The starting design is an 84-residue minibinder set against a cytosolic protein from Klebsiella, possibly a single domain of it. All structures here are computed, and whether a mutation strengthens, weakens or preserves binding is likewise calculated rather than measured.

Target sequence: MGPVGITRKWDSFRLSDGRKNIVKIEFNDQGSVSVITVTSTVFEFRRHNRAIDVALFLTPEITSQSSGFFIMKTILSGKTHHALRAYKHLIREAKQ

Starting binder sequence: NLAYYIYLQFRNRLEFRIKRYIEALREEGEEGEEAAAALALQVPALVNAVMKRVEKVVKKEGPLAYYSFSGADIGKIFKEVLAQ

Computed backbone of the complex, before any changes:
């Protein structure tokens, strides 16, 4: 996906329930390192926290940093191979 | 009593994580499904093995030490247990 000469790529996943967005997961491929941003409202804190927890358990090479209260945001980062695995785990857990 | 509650919460969370690992294996084709089936039979033993490692730290530092383990910390311990 995308040109081989450009190392930055974006992908996103959005879980919705009717018109409401429950969780958004964004993947930013920066080359050797990639960054994932998981965003939700506080009303989805259990889904948000479970997805992060399982993803870190399954891909312990990745680090995370959380912020916000009403809009919860967690940033995960690490080597791109590990981040791609974490991205897949995050999507699967968010759907649960 | 509080210590037992913290222990149970941690143990239940660990079991959930291990089951999610097994489900992730099922997505990796026929070989993954065979590995998942084998590990599914061993979930209590896997939980116990990880808990034994965690409890060594908790016995030294007290029951609040359960809160100091990140998901990544436990993931590393779990992978060490699988390698045995």
């Amino acid at each position: 996906m995308g040109p081989v000469g450009i190392t930055r790529k974006w992908d996103s996943f959005r879980l919705s329930d009717g018109r409401k967005n429950i969780v958004k997961i964004e993947f930013n491929d920066q080359g050797s390192v990639s960054v994932i941003t998981v965003t939700s409202t506080v009303f989805e804190f259990r889904r948000h926290n479970r997805a992060i927890d399982v993803a870190l358990f399954l891909t312990p090479e990745i680090t995370s940093q959380s912020s916000g209260f009403f809009i919860m945001k967690t940033i995960l980062s690490g080597k791109t191979h590990h981040a791609l695995r974490a991205y897949k785990h995050l999507i699967r857990e968010a759907k649960q | 009593n509080l210590a037992y509650y913290i222990y149970l919460q941690f143990r239940n969370r660990l079991e959930f994580r291990i089951k999610r690992y097994i489900e992730a294996l099922r997505e990796e084709g026929e070989e993954g499904e065979e590995a998942a089936a084998a590990l599914a039979l061993q979930v209590p033993a896997l939980v116990n093995a990880v808990m034994k490692r965690v409890e060594k730290v908790v016995k030294k530092e007290g029951p609040l030490a359960y809160y100091s383990f990140s998901g990544a910390d436990i993931g590393k311990i779990f992978k060490e247990v699988l390698a045995q």

The binder rests on the target through helices 1 and 4. On helix 1, R13 and R17 form salt bridges with target D53, F16 lies against target R50, and Y21 against target L58. Binder R20 pairs with target E93 and touches target V54 and Q96, while binder E27 pairs with target R92. Binder R17 also meets target F57, as do I74 and F78 from helix 4. That helix sets A72, K76 and K79 against P60 in a target loop.

Each step mutates the best design so far and is compared with it.

## Step 1: G75D

Is G75D, in helix 4, tolerated without loss of affinity?

Prediction: No, affinity falls sharply. Binder G75 only grazes target F57 and P60, and with aspartate there the complex has no reliable pose. Glycine probably lets the helix lie close to these nonpolar residues, leaving little room for a side chain, especially a charged one.

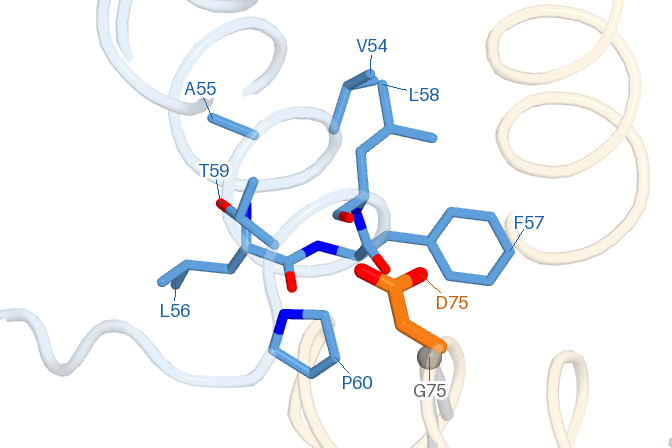
G75D overlaid on the earlier pose near target F57 and P60, with the old side chain gray, the new one orange and target residues blue. These views use one predicted model apiece and draw its polar contacts as dashes; the discussion ignores those that don't recur across predictions.

## Step 2: R20F and K79R

Do R20F and K79R together improve recognition of the target?

Prediction: No, recognition is much worse. Binder R20 has a salt bridge with target E93, and binder K79 rests on target P60, near the like-charged target R85. The variant has no dependable placement. Phenylalanine cannot form the salt bridge, a plausible cause, but either mutation could be responsible.

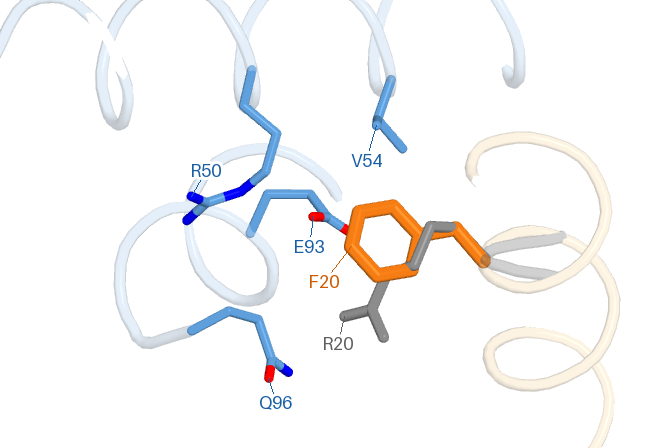
R20F overlaid on the earlier pose, with target R50, V54, E93 and Q96.

## Step 3: A24E

Does A24E, in helix 1, improve binding, or is it a liability?

Prediction: Neither; it is about neutral. Alanine brushes target L58, H89 and R92. Glutamate settles against H89, and binder R17 adds packing with target D53. The new acid forms no salt bridge with R92, which may be why it brings no benefit. A24 stays.

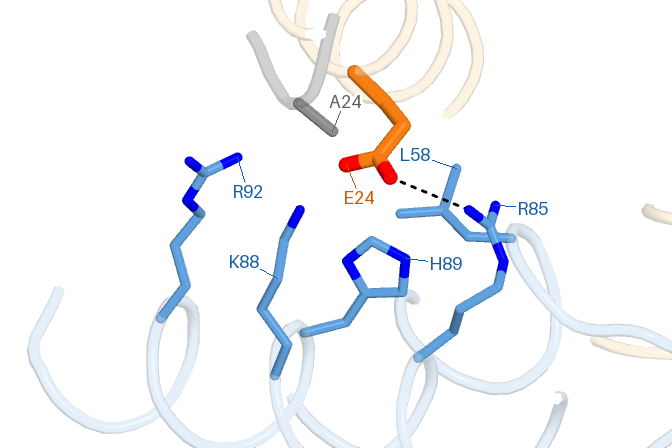
A24E with target L58, R85, K88, H89 and R92.

## Step 4: A72V

Is A72V, in helix 4, tolerated without loss of affinity?

Prediction: No, much of the affinity is lost. Alanine sits against target P60, whereas the valine variant finds no convincing pose. Two extra methyl groups may be enough to push the helix off the target loop.

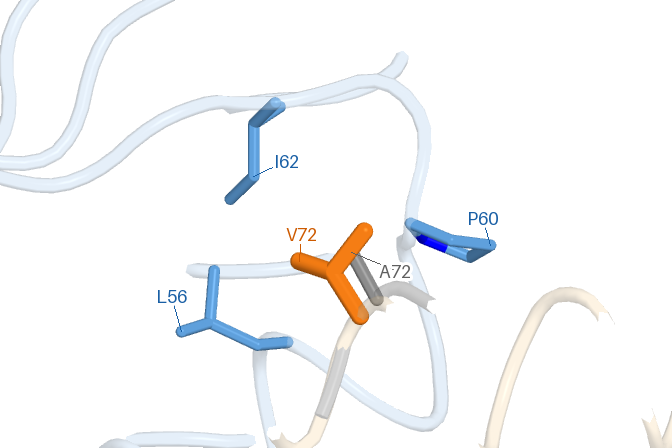
A72V with target L56, P60 and I62.

## Step 5: A72L

Does A72L confer improved recognition of the target?

Prediction: No, recognition worsens greatly. Again, alanine's contact with target P60 gives way to an uncertain pose. Leucine suits helices better than valine and branches farther from the backbone, so the shared problem is probably size.

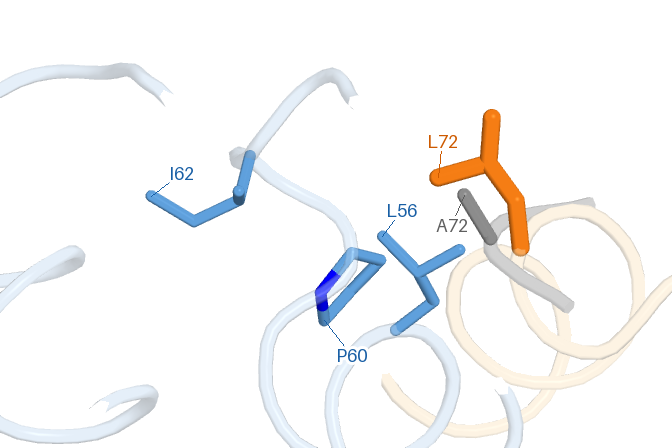
A72L with target L56, P60 and I62.

## Step 6: K76R

Does K76R, in helix 4, help binding or hinder it?

Prediction: Neither; binding is essentially unchanged. Both side chains lie against target P60, and arginine adds a hydrogen bond to its backbone. Such a bond may do little more than replace one to water. K76 is retained.

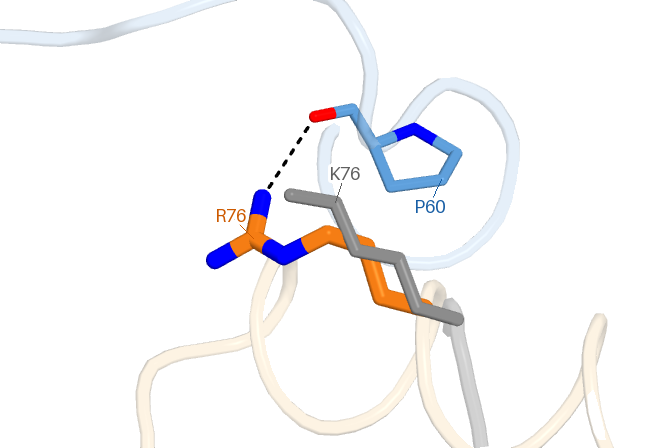
K76R with target P60.

## Step 7: F16I

Is F16I, in helix 1, tolerated without loss of affinity?

Prediction: No, affinity drops. Phenylalanine lies against target R50, but isoleucine keeps no lasting contact with the target. A flat aromatic ring is a good partner for arginine, and isoleucine probably lacks the reach and shape to replace it.

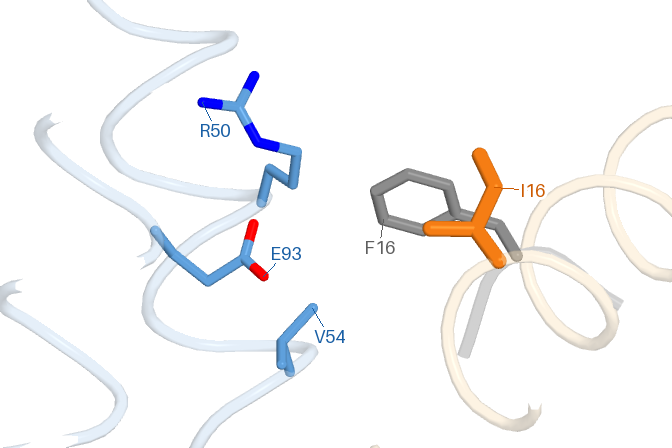
F16I with target R50, V54 and E93.

## Step 8: F16V

Does F16V improve recognition of the target?

Prediction: No, recognition worsens. Valine, shorter still, also loses the contact with target R50. Together, the two variants suggest that being hydrophobic is not enough at this position.

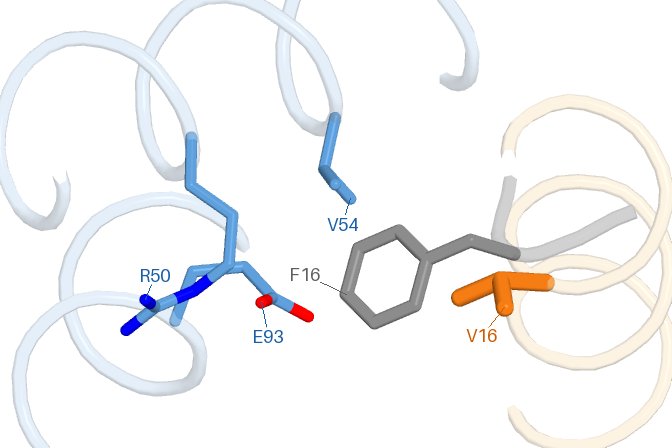
F16V with target R50, V54 and E93.

## Step 9: E27R and F78I

Does combining E27R and F78I improve binding, or is it a liability?

Prediction: It is a severe liability, and the pose becomes unreliable. E27R puts a positive charge where the binder had a salt bridge with target R92. F78I removes a ring that rested on target F57. Both are plausible costs, and this step cannot separate them.

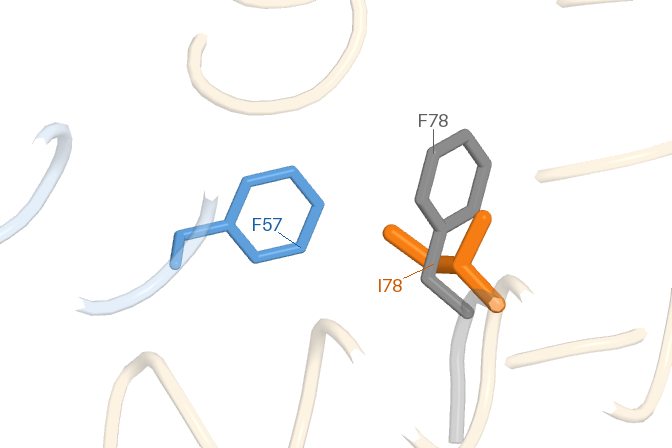
F78I overlaid on the earlier pose, with target F57.

## Step 10: I18M

Is I18M, in helix 1, tolerated without loss of affinity?

Prediction: No, affinity declines. Isoleucine and methionine each make only glancing contact with target F57, so the contacts do not explain the loss.

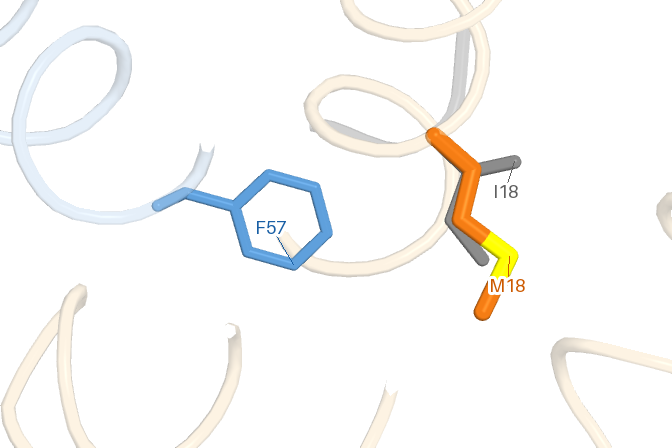
I18M with target F57.

## Step 11: R13Q

Does R13Q, in helix 1, confer improved recognition of the target?

Prediction: Yes, recognition improves. The salt bridge with target D53 becomes a hydrogen bond. Binder R17 also pairs with D53 in the starting design, so two neighbouring arginines may be competing for one carboxylate, and a neutral partner could ease that. R13Q is carried forward.

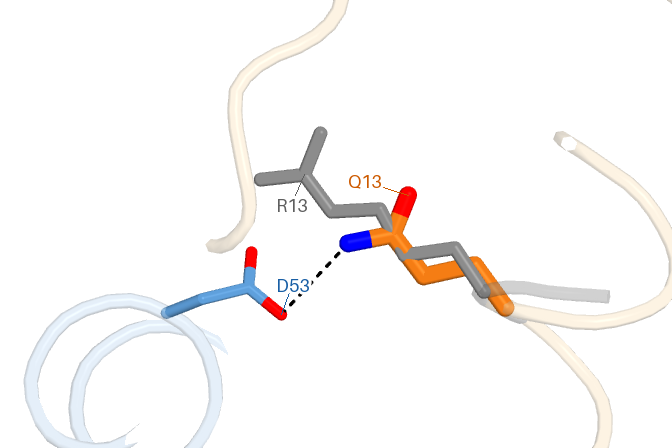
R13Q with target D53.

## Step 12: E28Q

Does E28Q, in a binder loop, strengthen binding or weaken it?

Prediction: Neither; it is roughly neutral. Glutamate only skims target K88, and glutamine has no steady partner. Elsewhere, binder R20 comes near the like-charged target R92. The charge at position 28 seems too peripheral to matter much, and E28 stays.

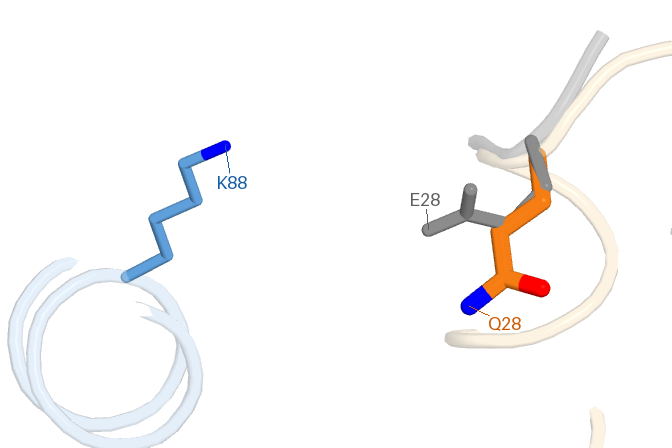
E28Q with target K88.

## Step 13: A72L and G75Y

Are A72L and G75Y tolerated together without loss of affinity?

Prediction: No, the loss is large. Two small binder residues facing target P60 become bulky, and no credible pose emerges. Crowding is the likely cause. Since A72L alone has a similar predicted effect in step 5, tyrosine's own contribution is unknown.

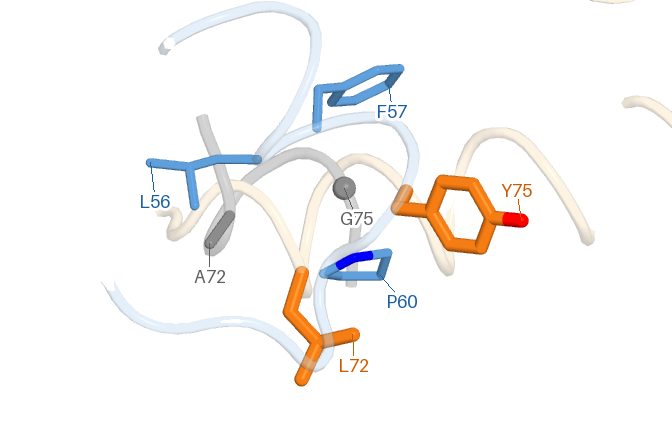
G75Y and A72L with target L56, F57 and P60.

## Step 14: R17L

Does R17L, in helix 1, improve recognition of the target?

Prediction: Yes, recognition improves. Arginine pairs with target D53 and touches target F57. Leucine gives up the salt bridge, keeps F57 and adds target V54, which binder F16 now reaches too. Covering this hydrophobic patch appears to be worth more than the charge pair. R17L joins R13Q in the best design so far.

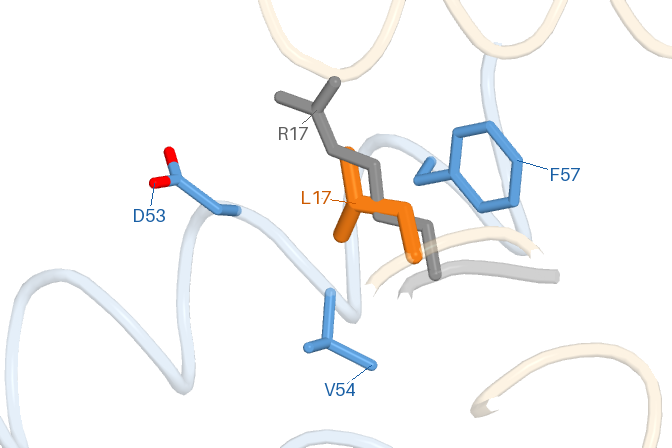
R17L with target D53, V54 and F57.

## Step 15: L64A

Does L64A, in helix 3, improve binding, or is it a liability?

Prediction: Neither; it makes little difference. Leucine has no persistent contact with the target, nor does alanine, which fits the neutral result. L64 is kept.

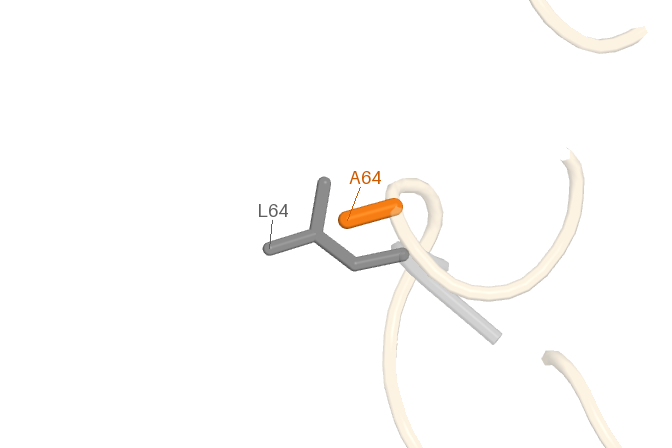
L64A, with no target residue near enough to draw.

## Step 16: L17F and R20F

Are L17F and R20F tolerated together without loss of affinity?

Prediction: No, affinity falls steeply, and the binder's placement is uncertain. A ring at position 17 may fit target V54 and F57 less well than leucine, while one at position 20 cannot pair with target E93. R20F is shared with step 2, which makes it a suspect, but neither step isolates it.

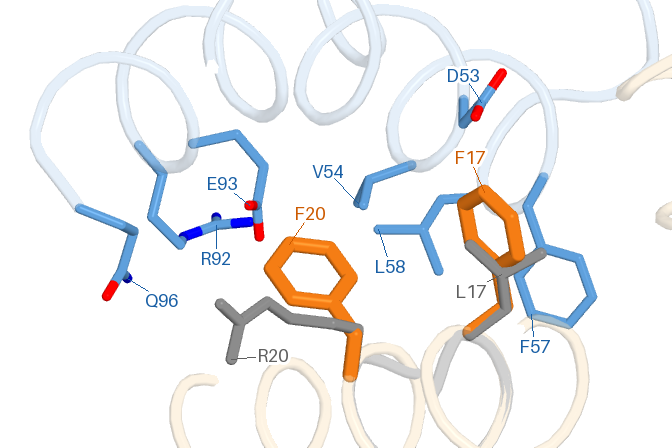
L17F and R20F overlaid on the earlier pose, with target D53, V54, F57, L58, R92, E93 and Q96.

## Step 17: Q13R and P63V

Do Q13R and P63V together confer improved recognition of the target?

Prediction: Yes, recognition improves. By now binder Q13 only brushes target D53, and arginine restores the salt bridge. D53 also gains packing from binder L17 and a hydrogen bond from the backbone of binder G71. Position 63, in helix 3, has no steady target contact as proline or valine.

With R17 gone, R13 may have the carboxylate to itself, which would reconcile this result with step 11. Replacing a proline could also alter helix 3, so neither mutation can take sole credit. Both are carried forward.

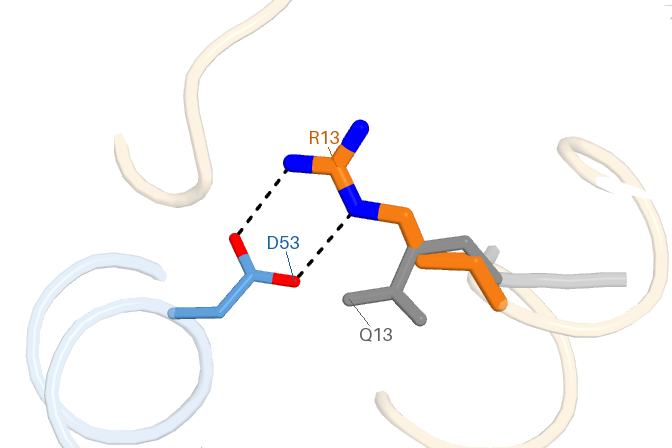
Q13R with target D53.

## Step 18: A72M

Does A72M, in helix 4, improve binding, or is it a liability?

Prediction: It is a major liability. Alanine now nestles against target L56 and P60, whereas methionine holds no stable target contact. Binder G71 loses its hydrogen bond to target D53, and binder K76 leaves P60. Binder Y21 gains target F57 and binder R20 moves away from target R50, evidently without compensating. Even a flexible side chain seems too large here, so A72 stays.

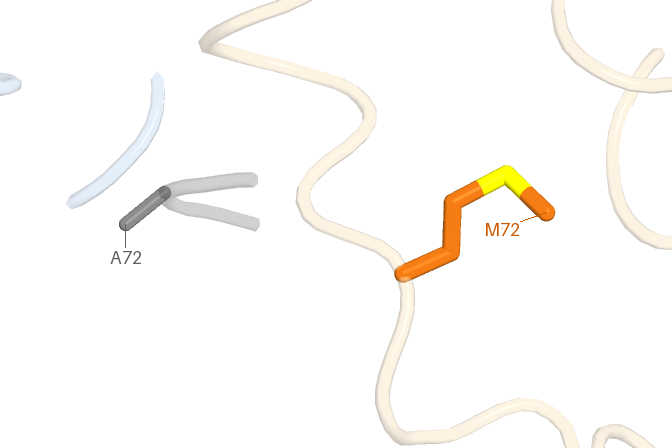
A72M with the old binder overlaid on the new pose and no target residue near enough to draw.

## The final design

The best design overall comes from step 17: NLAYYIYLQFRNRLEFLIKRYIEALREEGEEGEEAAAALALQVPALVNAVMKRVEKVVKKEGVLAYYSFSGADIGKIFKEVLAQ

It differs from the start only by R17L and P63V, since position 13 returns to arginine. Its predicted binding is far better than the starting design's, and its interface is modelled with confidence.

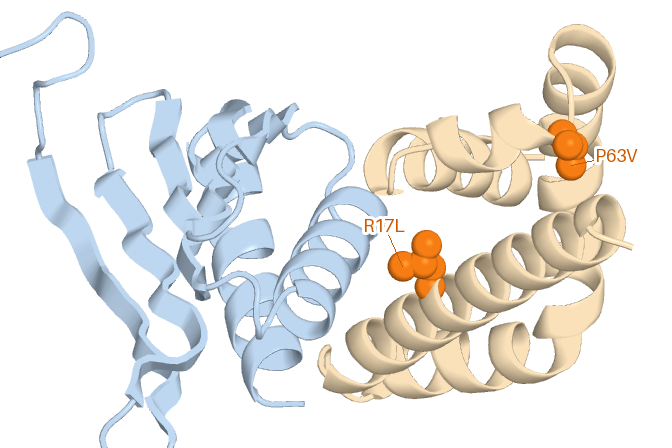
The final complex, with the target pale blue, the binder pale orange and the side chains that differ from the start as orange spheres.

## What this target wants

The predictions favor nonpolar cover for target V54, F57 and L58. Leucine suits binder position 17 better than arginine, with Y21, I74 and F78 completing the patch. At position 16, they favor phenylalanine against target R50 and V54 over shorter branched side chains. At position 18, they prefer isoleucine to methionine, for unclear reasons.

Around this patch, the favored design has one arginine, R13, paired with target D53, which also bonds to the backbone of binder G71. It keeps R20 opposite target E93 and E27 opposite target R92. Those two residues and F78 are changed only in double mutations, so their individual importance is uncertain, as is that of V63.

Near target L56 and P60, the predictions favor very small side chains: alanine at binder position 72 and glycine at 75. They argue most clearly against valine, leucine or methionine at 72 and aspartate at 75. Lysine and arginine serve about equally at 76, and the mutations tried at 24, 28 and 64 leave predicted binding much the same.